Antibody side chains for a helical patch on a Rhizobium toxin

The site on this Rhizobium toxin mixes bulky aromatic side chains with charged ones, mostly along helices. An antibody has to cover the greasy surfaces while finding partners for the polar groups it takes out of water. All binding effects described here, like the structures, come from computer prediction rather than measurement.

Target sequence: MSVKSRSCKLLPKARQDLEAIWRYTFETWSLQQANTYYSELIGCFPELAAGTARGRKVSGIKPDYLALACGSHFIIYKGDAQTLTIIRILHRRMNIAAHL

Starting antibody Fv: VH: EVQLQESGPGLVKPSQSLSLTCTVTGYSFTSDDIWNWLRQLPGNKLEWMGYIIYSGSTLYNPSLKRRISITRDTSKNQFFLQLNSVTTEDTATYYCARKVVINNKPKQYWGQGTSVTVSS VL: DIQMTQTTSSLSASLGDRVTISCRASQDIVNYLNWYQQKPDGTVKLLIYYSSKLLSGVPSRFSGSGSGTDYSLTISNLDQDDIATYFCQQLGGVSRTFGGGTKLEIK

The predicted pose of the binder on its target:
């Protein structure tokens, strides 16, 4: 049980990732699917910040980085007691280390 | 049947503006529609120019952003391309293309293309 | 700007053959890649999106693969209807750049 939720910060590259995912989904499928998937992805951020969802370590990258599967993507993040930092949002088929 | 047709002048002089119209028949604009302009330059070089969506929001290729404008008239099922300050390097076949969702599956429809020559 | 290279500009093959068309990006495009078919009459059709997913109505003899910077379109059991020029397009960057095309001819 998480006693308090951390503040959540998106790095500029993570914001770019999220925008690119939304735009590609909209361009490929529909506005409804793009909005739904965007909401699914950002809905994982409060869960990470509160500790109700937890990522796992990824070999070959910085030891303080974690990855959570969310939809078809991994949310790559780090955090301390006060702040959760979203580093990247990468498709699950990608080599995570190559894109950090 | 959904059909797209490009129309406009086939010859434009350098430094002038190129204006093209895409007319859509057999369908009305929806919120899922994305309306693209593309062109095929000499040597089979396809280039995405930009798009407009139902709300009027646009996205442009950065290489053209200073010269391009895409607009639409939803009451006439038309959307428009304006390319300013053209040079001979803008000689191409211009296509309009539309992304739509039918039965929860994406589809793309392209017009037949219209040839535009930029020459004095 | 992300450049897309299709090294082979022209391919000649026999009916029933299996052909592979390659496309390379100048940087990782994270599978944001489409494949298009342009028939000799100029008609353009999207075949594959997100590098490997077939659009509805596209024959299953078409397949796409790849990741990172290297992508491929494979056509199995080549049919007369497959005479066309094939283009890749990246959607990883805002310029949405196309490759130079690969023209497929049947012997």
């Amino acid at each position: 049980m998480s006693v308090k939720s951390r503040s959540c910060k998106l790095l500029p590259k993570a914001r770019q990732d999220l925008e690119a995912i939304w735009r590609y989904t909209f361009e490929t499928w529909s506005l409804q699917q793009a909005n739904t998937y965007y909401s699914e992805l950002i809905g994982c951020f409060p869960e990470l910040a509160a500790g109700t969802a937890r990522g796992r370590k990824v070999s070959g990258i910085k030891p303080d980085y974690l990855a959570l599967a969310c939809g078809s993507h991994f949310i790559i993040y780090k955090g301390d007691a006060q702040t959760l930092t979203i580093i990247r949002i990468l498709h699950r088929r990608m080599n995570i280390a190559a894109h950090l | 049947e959904v059909q797209l047709q490009e129309s406009g002048p086939g010859l434009v002089k350098p430094s002038q503006s190129l204006s093209l119209t895409c007319t859509v028949t057999g369908y009305s604009f929806t919120s899922d529609d994305i309306w693209n302009w593309l062109r095929q330059l000499p040597g089979n070089k396809l280039e995405w120019m930009g798009y407009i969506i139902y709300s009027g929001s646009t996205l442009y290729n950065p290489s053209l952003k200073r010269r391009i404008s895409i607009t639409r008239d939803t009451s006439k099922n038309q959307f428009f391309l304006q390319l300013n300050s053209v040079t001979t390097e803008d000689t191409a076949t211009y296509y309009c293309a539309r992304k739509v969702v039918i039965n929860n599956k994406p589809k793309q429809y392209w017009g037949q293309g219209t040839s535009v020559t930029v020459s004095s | 700007d992300i450049q897309m290279t299709q090294t082979t500009s022209s391919l000649s093959a026999s009916l029933g053959d299996r052909v592979t068309i390659s496309c390379r990006a100048s940087q990782d495009i994270v599978n944001y890649l489409n494949w298009y078919q342009q028939k000799p009459d100029g008609t353009v059709k999207l075949l594959i999106y997100y590098s490997s997913k077939l659009l509805s109505g596209v024959p299953s003899r078409f397949s796409g693969s790849g990741s990172g910077t290297d992508y491929s379109l494979t056509i199995s059991n080549l049919d007369q209807d497959d005479i066309a020029t094939y283009f890749c397009q990246q959607l990883g960057g805002v310029s949405r750049t196309f490759g130079g095309g690969t023209k497929l001819e049947i012997k």

Antibody residues carry H: for the heavy chain or L: for the light chain, and unprefixed residues are the toxin's. Numbering is sequential along each chain. Each mutant is built on the best design so far and compared with it.

The first mutant combines H:p.Ile34Phe and L:p.Arg96Leu. H:Ile34, in CDR-H1, rests against Phe26 and Glu27, while L:Arg96, in CDR-L3, forms a salt bridge with Glu27 but lies near the like charge of Arg23. Predicted affinity decreases, and both swaps are dropped. No reliable binding mode emerges. The ring may be too bulky, or losing the salt bridge may outweigh any relief from repulsion.

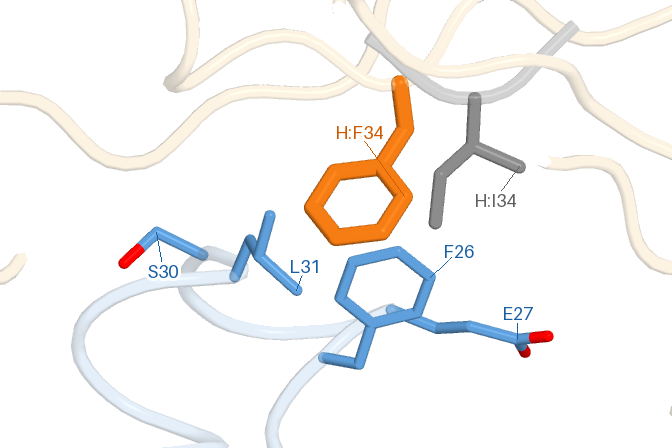
H:p.Ile34Phe near Phe26, Glu27, Ser30 and Leu31, with the old side chain gray, the new one orange and toxin residues blue. Here and below, any dashes link polar atoms that lie close in one sampled model; some don't hold up in repeat predictions, and the text doesn't count them.

Next come H:p.Ser57Asp, at a CDR-H2 position with no lasting toxin contact, and L:p.Tyr32Arg, replacing a CDR-L1 ring that lies against Tyr24. The pair is predicted to improve binding and becomes the best design so far. H:Asp57 forms a salt bridge with Arg23, and L:Arg32 still lies against Tyr24. The antibody shifts, gaining a hydrogen bond from the H:Thr58 backbone to Arg23 and packing on His91 and Trp29, while H:Asp32 and H:Lys99 lose their bonds to the toxin backbone. Pairing the charge of Arg23 plausibly helps, though neither swap can be credited alone.

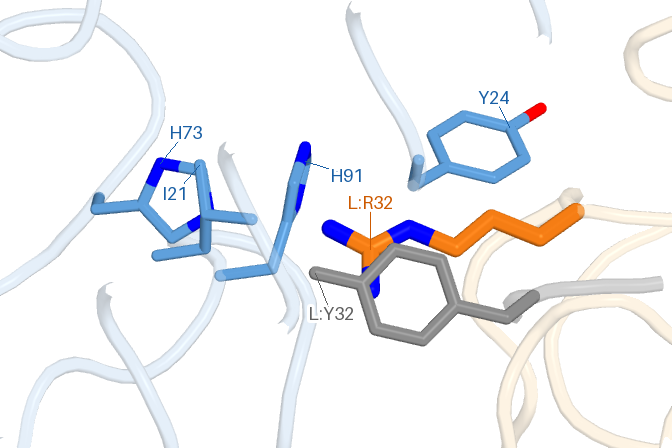
L:p.Tyr32Arg among Ile21, Tyr24, His73 and His91.

H:p.Ile34Pro and H:p.Leu59Ala alter the isoleucine on Phe26 and Glu27 and a CDR-H2 leucine that leans on Arg23. Predicted affinity decreases sharply, so neither stays. The complex cannot be placed with confidence. Both swaps remove hydrophobic surface, and proline may also distort the backbone.

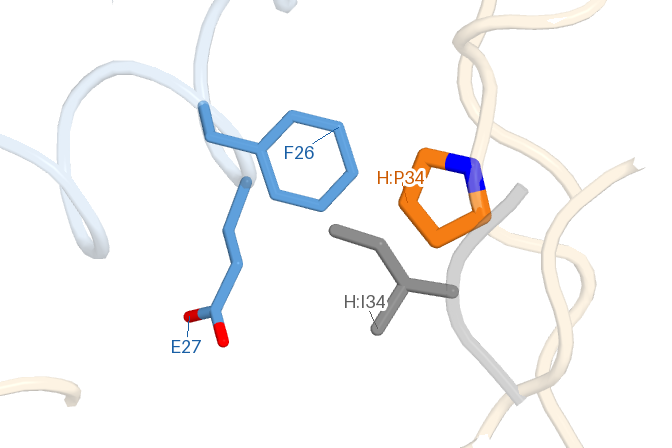
H:p.Ile34Pro beside Phe26 and Glu27.

L:p.Asn31Asp and L:p.Tyr50Phe change two residues that hydrogen-bond to Arg93, with the CDR-L2 tyrosine also touching Tyr24 and Trp29. This mutant is predicted to be deleterious and is set aside. L:Asp31 gains a salt bridge with Arg93, and L:Phe50 keeps the aromatic contacts without the hydrogen bond. However, H:Asp57 and H:Thr58 release Arg23, and L:Lys53 leaves Trp29. The new ion pair seems not to repay those losses.

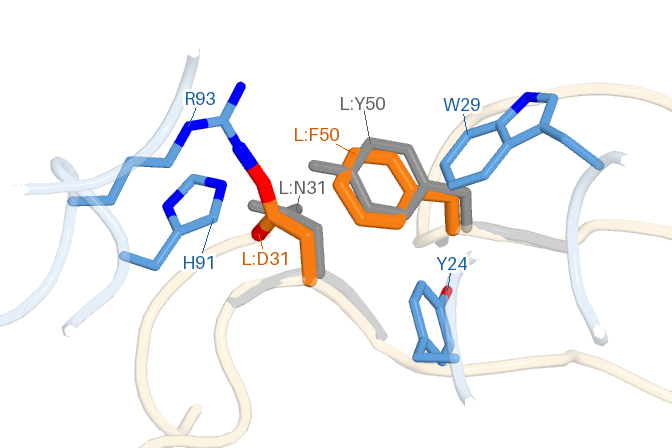
L:p.Tyr50Phe and L:p.Asn31Asp with Tyr24, Trp29, His91 and Arg93.

Framework residue L:Tyr49 and CDR-L2 residue L:Lys53 both sit against Trp29. Swapping them with L:p.Tyr49Asp and L:p.Lys53Ile is predicted to impair binding severely, and both are discarded. The modelled placement is uncertain. An indole face suits aromatic or cationic neighbors, so trading these for a carboxylate and a shorter branched chain probably serves it poorly.

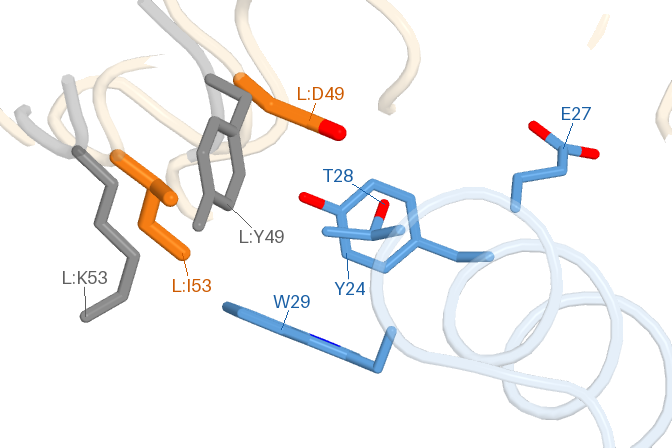
L:p.Tyr49Asp and L:p.Lys53Ile, overlaid on the earlier design's pose, near Tyr24, Glu27, Thr28 and Trp29.

H:p.Lys99Asn changes a CDR-H3 lysine that now only grazes Glu27, and L:p.Val30Ser changes a CDR-L1 valine nestled against His91 and Met94. A large decrease in predicted affinity rules out the pair. No dependable pose is found. Lost charge near Glu27 or lost nonpolar cover for Met94 could be responsible.

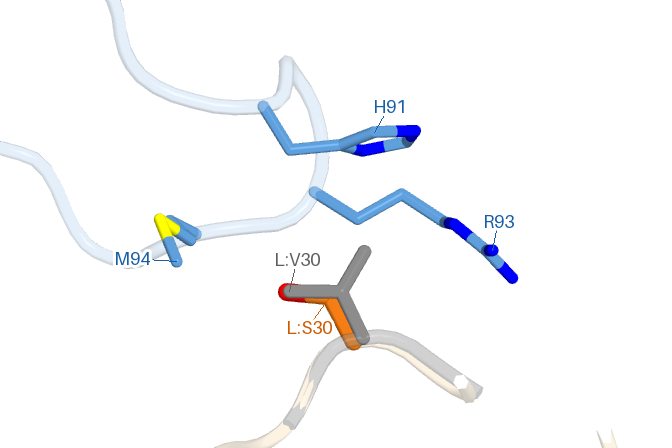
L:p.Val30Ser, overlaid on the earlier design's pose, near His91, Arg93 and Met94.

Another mutant pairs H:p.Lys99Arg, beside Glu27, with L:p.Arg32Ile, at the residue lying on Tyr24. It is predicted to diminish binding greatly and is not kept. There is no trustworthy pose to inspect. Position H:99 stays positive, so its larger head group or the shortened light-chain residue may be at fault.

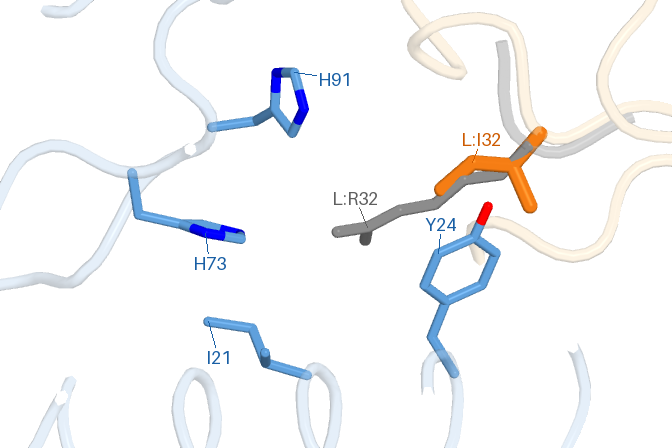
L:p.Arg32Ile among Ile21, Tyr24, His73 and His91.

H:p.Lys99Ser tests that lysine and its faint contact with Glu27 alone. The swap is predicted to be strongly deleterious, and lysine stays. The antibody no longer settles convincingly on the toxin. So light a contact does not explain this, although a long, charged side chain might support the loop or offset the charge of Glu27.

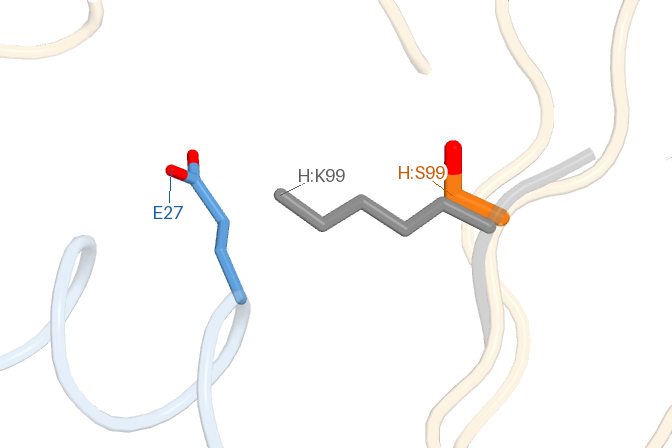
H:p.Lys99Ser near Glu27.

H:p.Ile34Leu revisits the contact with Phe26 and Glu27, together with L:p.Asp28Leu, at a CDR-L1 residue that brushes Arg93 and Met94. Predicted affinity decreases, and the best design so far stands. H:Leu34 keeps both partners, while L:Leu28 only skims Met94, Asn95 and His99. H:Val101 gains Thr28, but L:Tyr50 and L:Lys53 come away from Trp29, which may account for the decline.

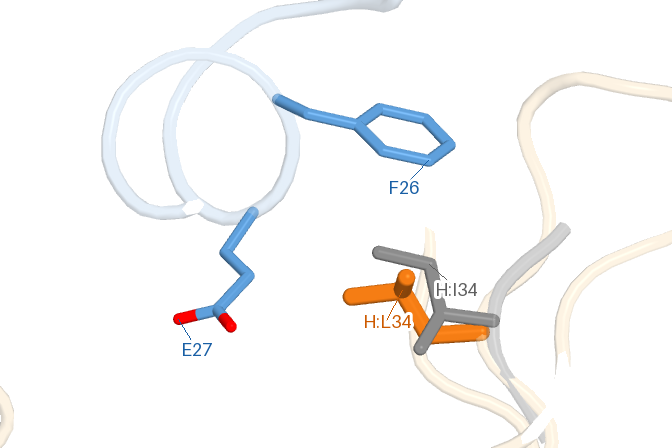
H:p.Ile34Leu against Phe26 and Glu27.

In CDR-H2, H:p.Ile53Leu moves the branch point of a side chain that packs against Phe26. It is predicted to boost binding substantially and is carried forward. H:Leu53 touches Trp22 as well as Phe26, and H:Val101 gains contact with Ser30. Branching farther from the backbone apparently lets a residue of the same size reach both rings.

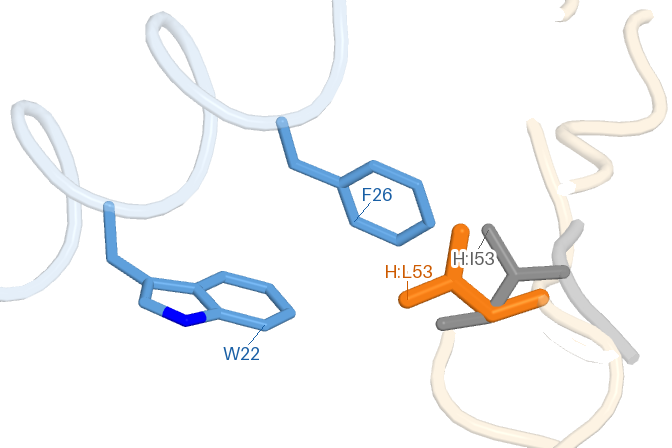
H:p.Ile53Leu with Trp22 and Phe26.

H:p.Ser31Tyr and H:p.Asn104Trp place aromatic rings at the rim, where the CDR-H1 serine grazes Phe26 and Leu31 and the CDR-H3 asparagine grazes Gln33. Predicted affinity decreases steeply, and both are abandoned. No credible arrangement results, perhaps because one or both positions lack room for a ring.

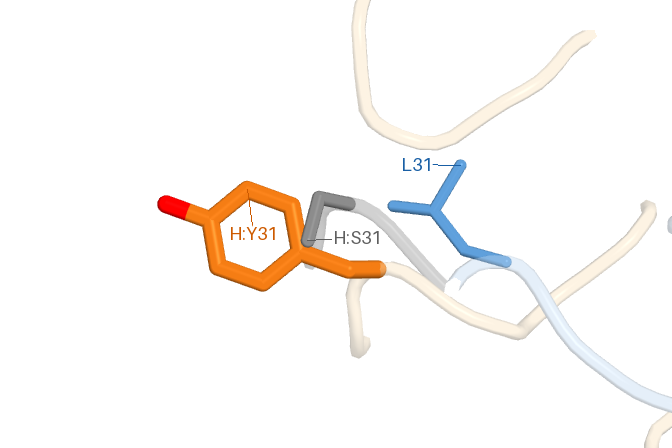
H:p.Ser31Tyr near Leu31.

L:p.Arg32Ile now appears alone, replacing the arginine against Tyr24. It is predicted to impair binding heavily, so arginine remains. The pose becomes unreliable. A short, branched chain probably cannot match the broad surface that arginine offers a tyrosine ring. This swap might also suffice to explain the earlier result with H:p.Lys99Arg.

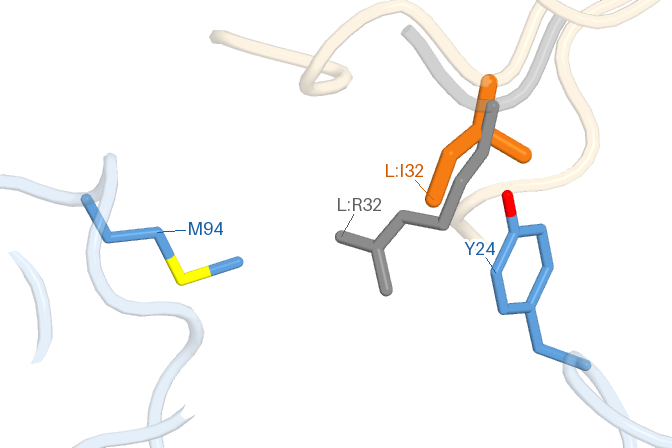
L:p.Arg32Ile near Tyr24 and Met94.

H:p.Val101Thr exchanges a methyl for a hydroxyl on a CDR-H3 residue that touches Thr28, Trp29 and Ser30. The swap is predicted to diminish binding and is left out. H:Thr101 keeps Trp29 and hydrogen-bonds to its backbone, but loses the other two neighbors. The bond likely fails to cover the lost packing and the cost of stripping water from the hydroxyl.

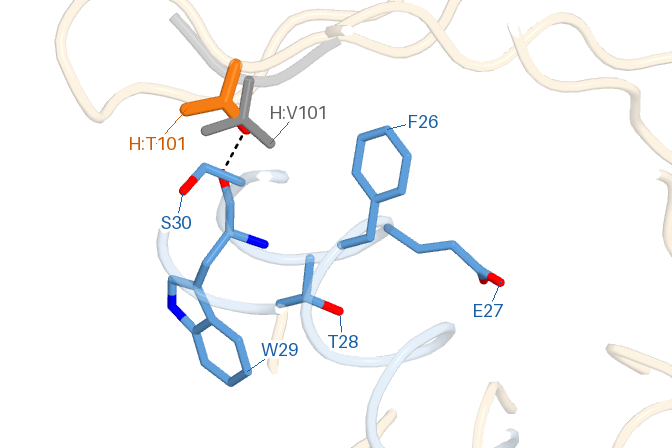
H:p.Val101Thr alongside Phe26, Glu27, Thr28, Trp29 and Ser30.

L:p.Tyr49Lys and L:p.Tyr50Ala remove two rings that touch Trp29, the second also hydrogen-bonded to Arg93. Predicted affinity increases, making this the best design so far. L:Lys49 lies along Thr28 and Trp29 and bonds to the Thr28 backbone, while L:Ala50 makes only glancing contacts. H:Asp32 regains its bond to the Leu31 backbone, although H:Val101 leaves Trp29. Unlike the aspartate tried earlier, lysine offers a long chain and a hydrogen-bond donor, and alanine may make room, but their contributions are not separated.

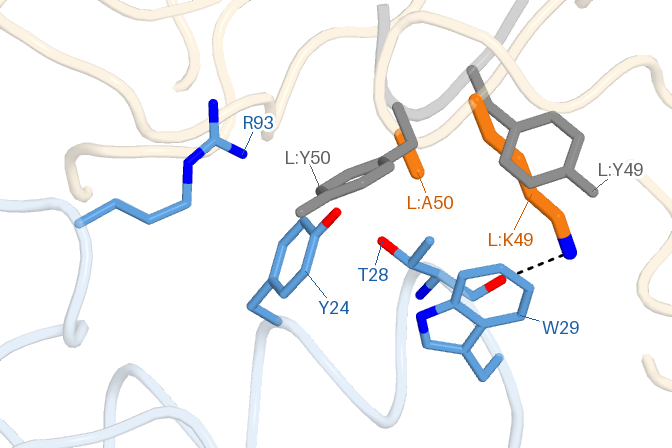
L:p.Tyr49Lys and L:p.Tyr50Ala with Tyr24, Thr28, Trp29 and Arg93.

H:p.Leu53Ile reverts the residue spanning Trp22 and Phe26, while H:p.Asp57Phe replaces the salt-bridge partner of Arg23. Together they are predicted to be deleterious, and neither is retained. H:Ile53 reaches only Phe26, H:Phe57 hardly meets Arg23, and H:Tyr51 and H:Thr58 lose their hydrogen bonds to that arginine. Both thinner packing and the broken polar network probably contribute.

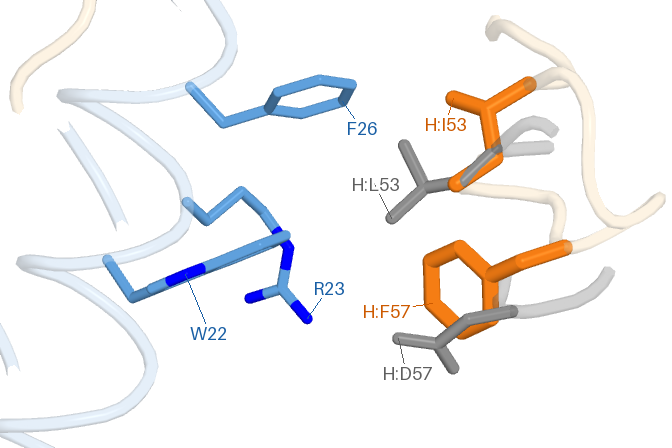
H:p.Leu53Ile and H:p.Asp57Phe near Trp22, Arg23 and Phe26.

H:p.Lys99Met keeps a long chain but removes the charge. In the best design so far, the lysine packs against Glu27 and hydrogen-bonds to the backbones of Phe26 and Trp29. Predicted affinity decreases drastically, and lysine is kept. H:Met99 has no stable toxin contact, and H:Asp32 loses its bond to Leu31, though H:Val101 returns to Trp29. Taken with the serine result, this suggests that length is not enough and the amino group matters.

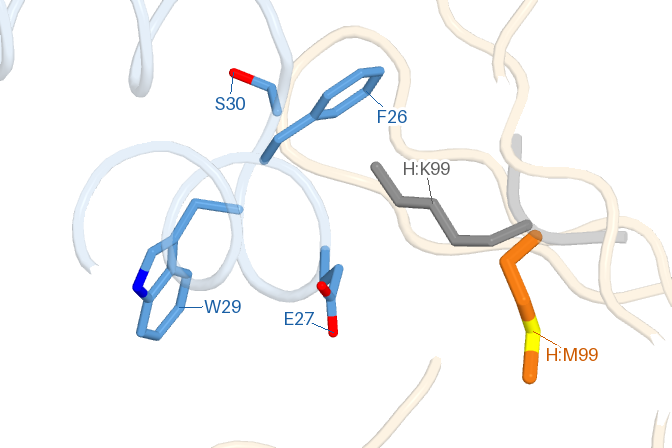
H:p.Lys99Met near Phe26, Glu27, Trp29 and Ser30.

H:p.Thr58Lys changes the CDR-H2 residue whose backbone bonds to Arg23, and L:p.Arg32Val changes the arginine that lies on Tyr24 and now hydrogen-bonds to His73. The mutant is predicted to impair binding and is not adopted. H:Lys58 only brushes Arg23, L:Val32 keeps Tyr24 without the His73 bond, and L:Lys53 leaves Trp29. Valine likely lacks the reach, and lysine may be repelled by Arg23. The contacts do not explain why this mutant holds a pose when L:p.Arg32Ile does not.

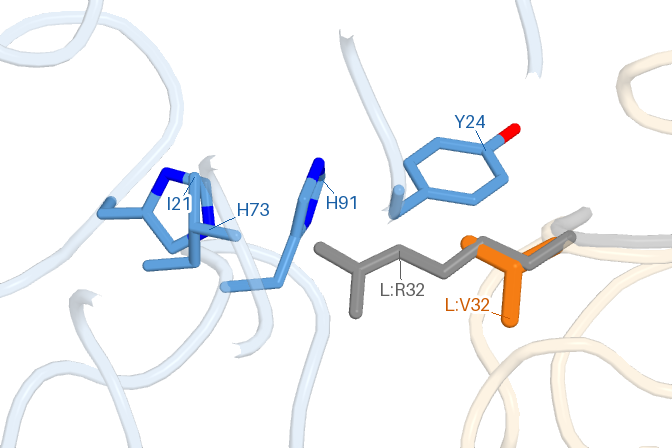
L:p.Arg32Val among Ile21, Tyr24, His73 and His91.

The overall best design carries H:p.Ile53Leu, H:p.Ser57Asp, L:p.Tyr32Arg, L:p.Tyr49Lys and L:p.Tyr50Ala. Its predicted affinity increases greatly over the starting antibody, and its interface is modelled with confidence.

Final sequence: VH: EVQLQESGPGLVKPSQSLSLTCTVTGYSFTSDDIWNWLRQLPGNKLEWMGYILYSGDTLYNPSLKRRISITRDTSKNQFFLQLNSVTTEDTATYYCARKVVINNKPKQYWGQGTSVTVSS VL: DIQMTQTTSSLSASLGDRVTISCRASQDIVNRLNWYQQKPDGTVKLLIKASSKLLSGVPSRFSGSGSGTDYSLTISNLDQDDIATYFCQQLGGVSRTFGGGTKLEIK

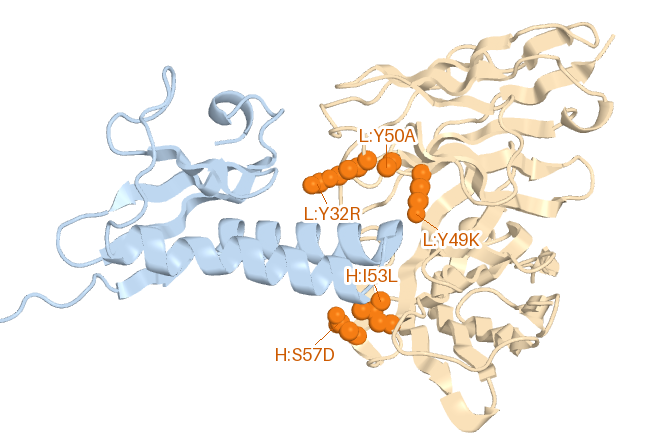
The whole final complex, with the toxin pale blue, the antibody pale orange and side chains that differ from the start as orange spheres.

The predictions favor a binder that covers the aromatic residues from Trp22 to Trp29 while satisfying the charges among them. On the heavy chain, that means leucine at H:53 across Trp22 and Phe26, isoleucine at H:34, valine at H:101, and lysine at H:99 to meet the toxin backbone. Arg23 is served by the carboxylate of H:Asp57 and the H:Thr58 backbone, and Glu27 by H:Tyr51 and L:Arg96. On the light chain, the predictions favor long, positive side chains: L:Arg32 at Tyr24 and His73, and L:Lys49 and L:Lys53 at Trp29, with a small L:Ala50 alongside. L:Val30 covers His91 and Met94.

The clearest things to avoid are an uncharged residue at H:99, a short branched one at L:32 and threonine at H:101. Large rings at H:31 and H:104 and an acid at L:49 also look unfavorable, though they are tested only in pairs. A new hydrogen bond or salt bridge is not predicted to pay when it comes at the cost of existing packing or the network around Arg23.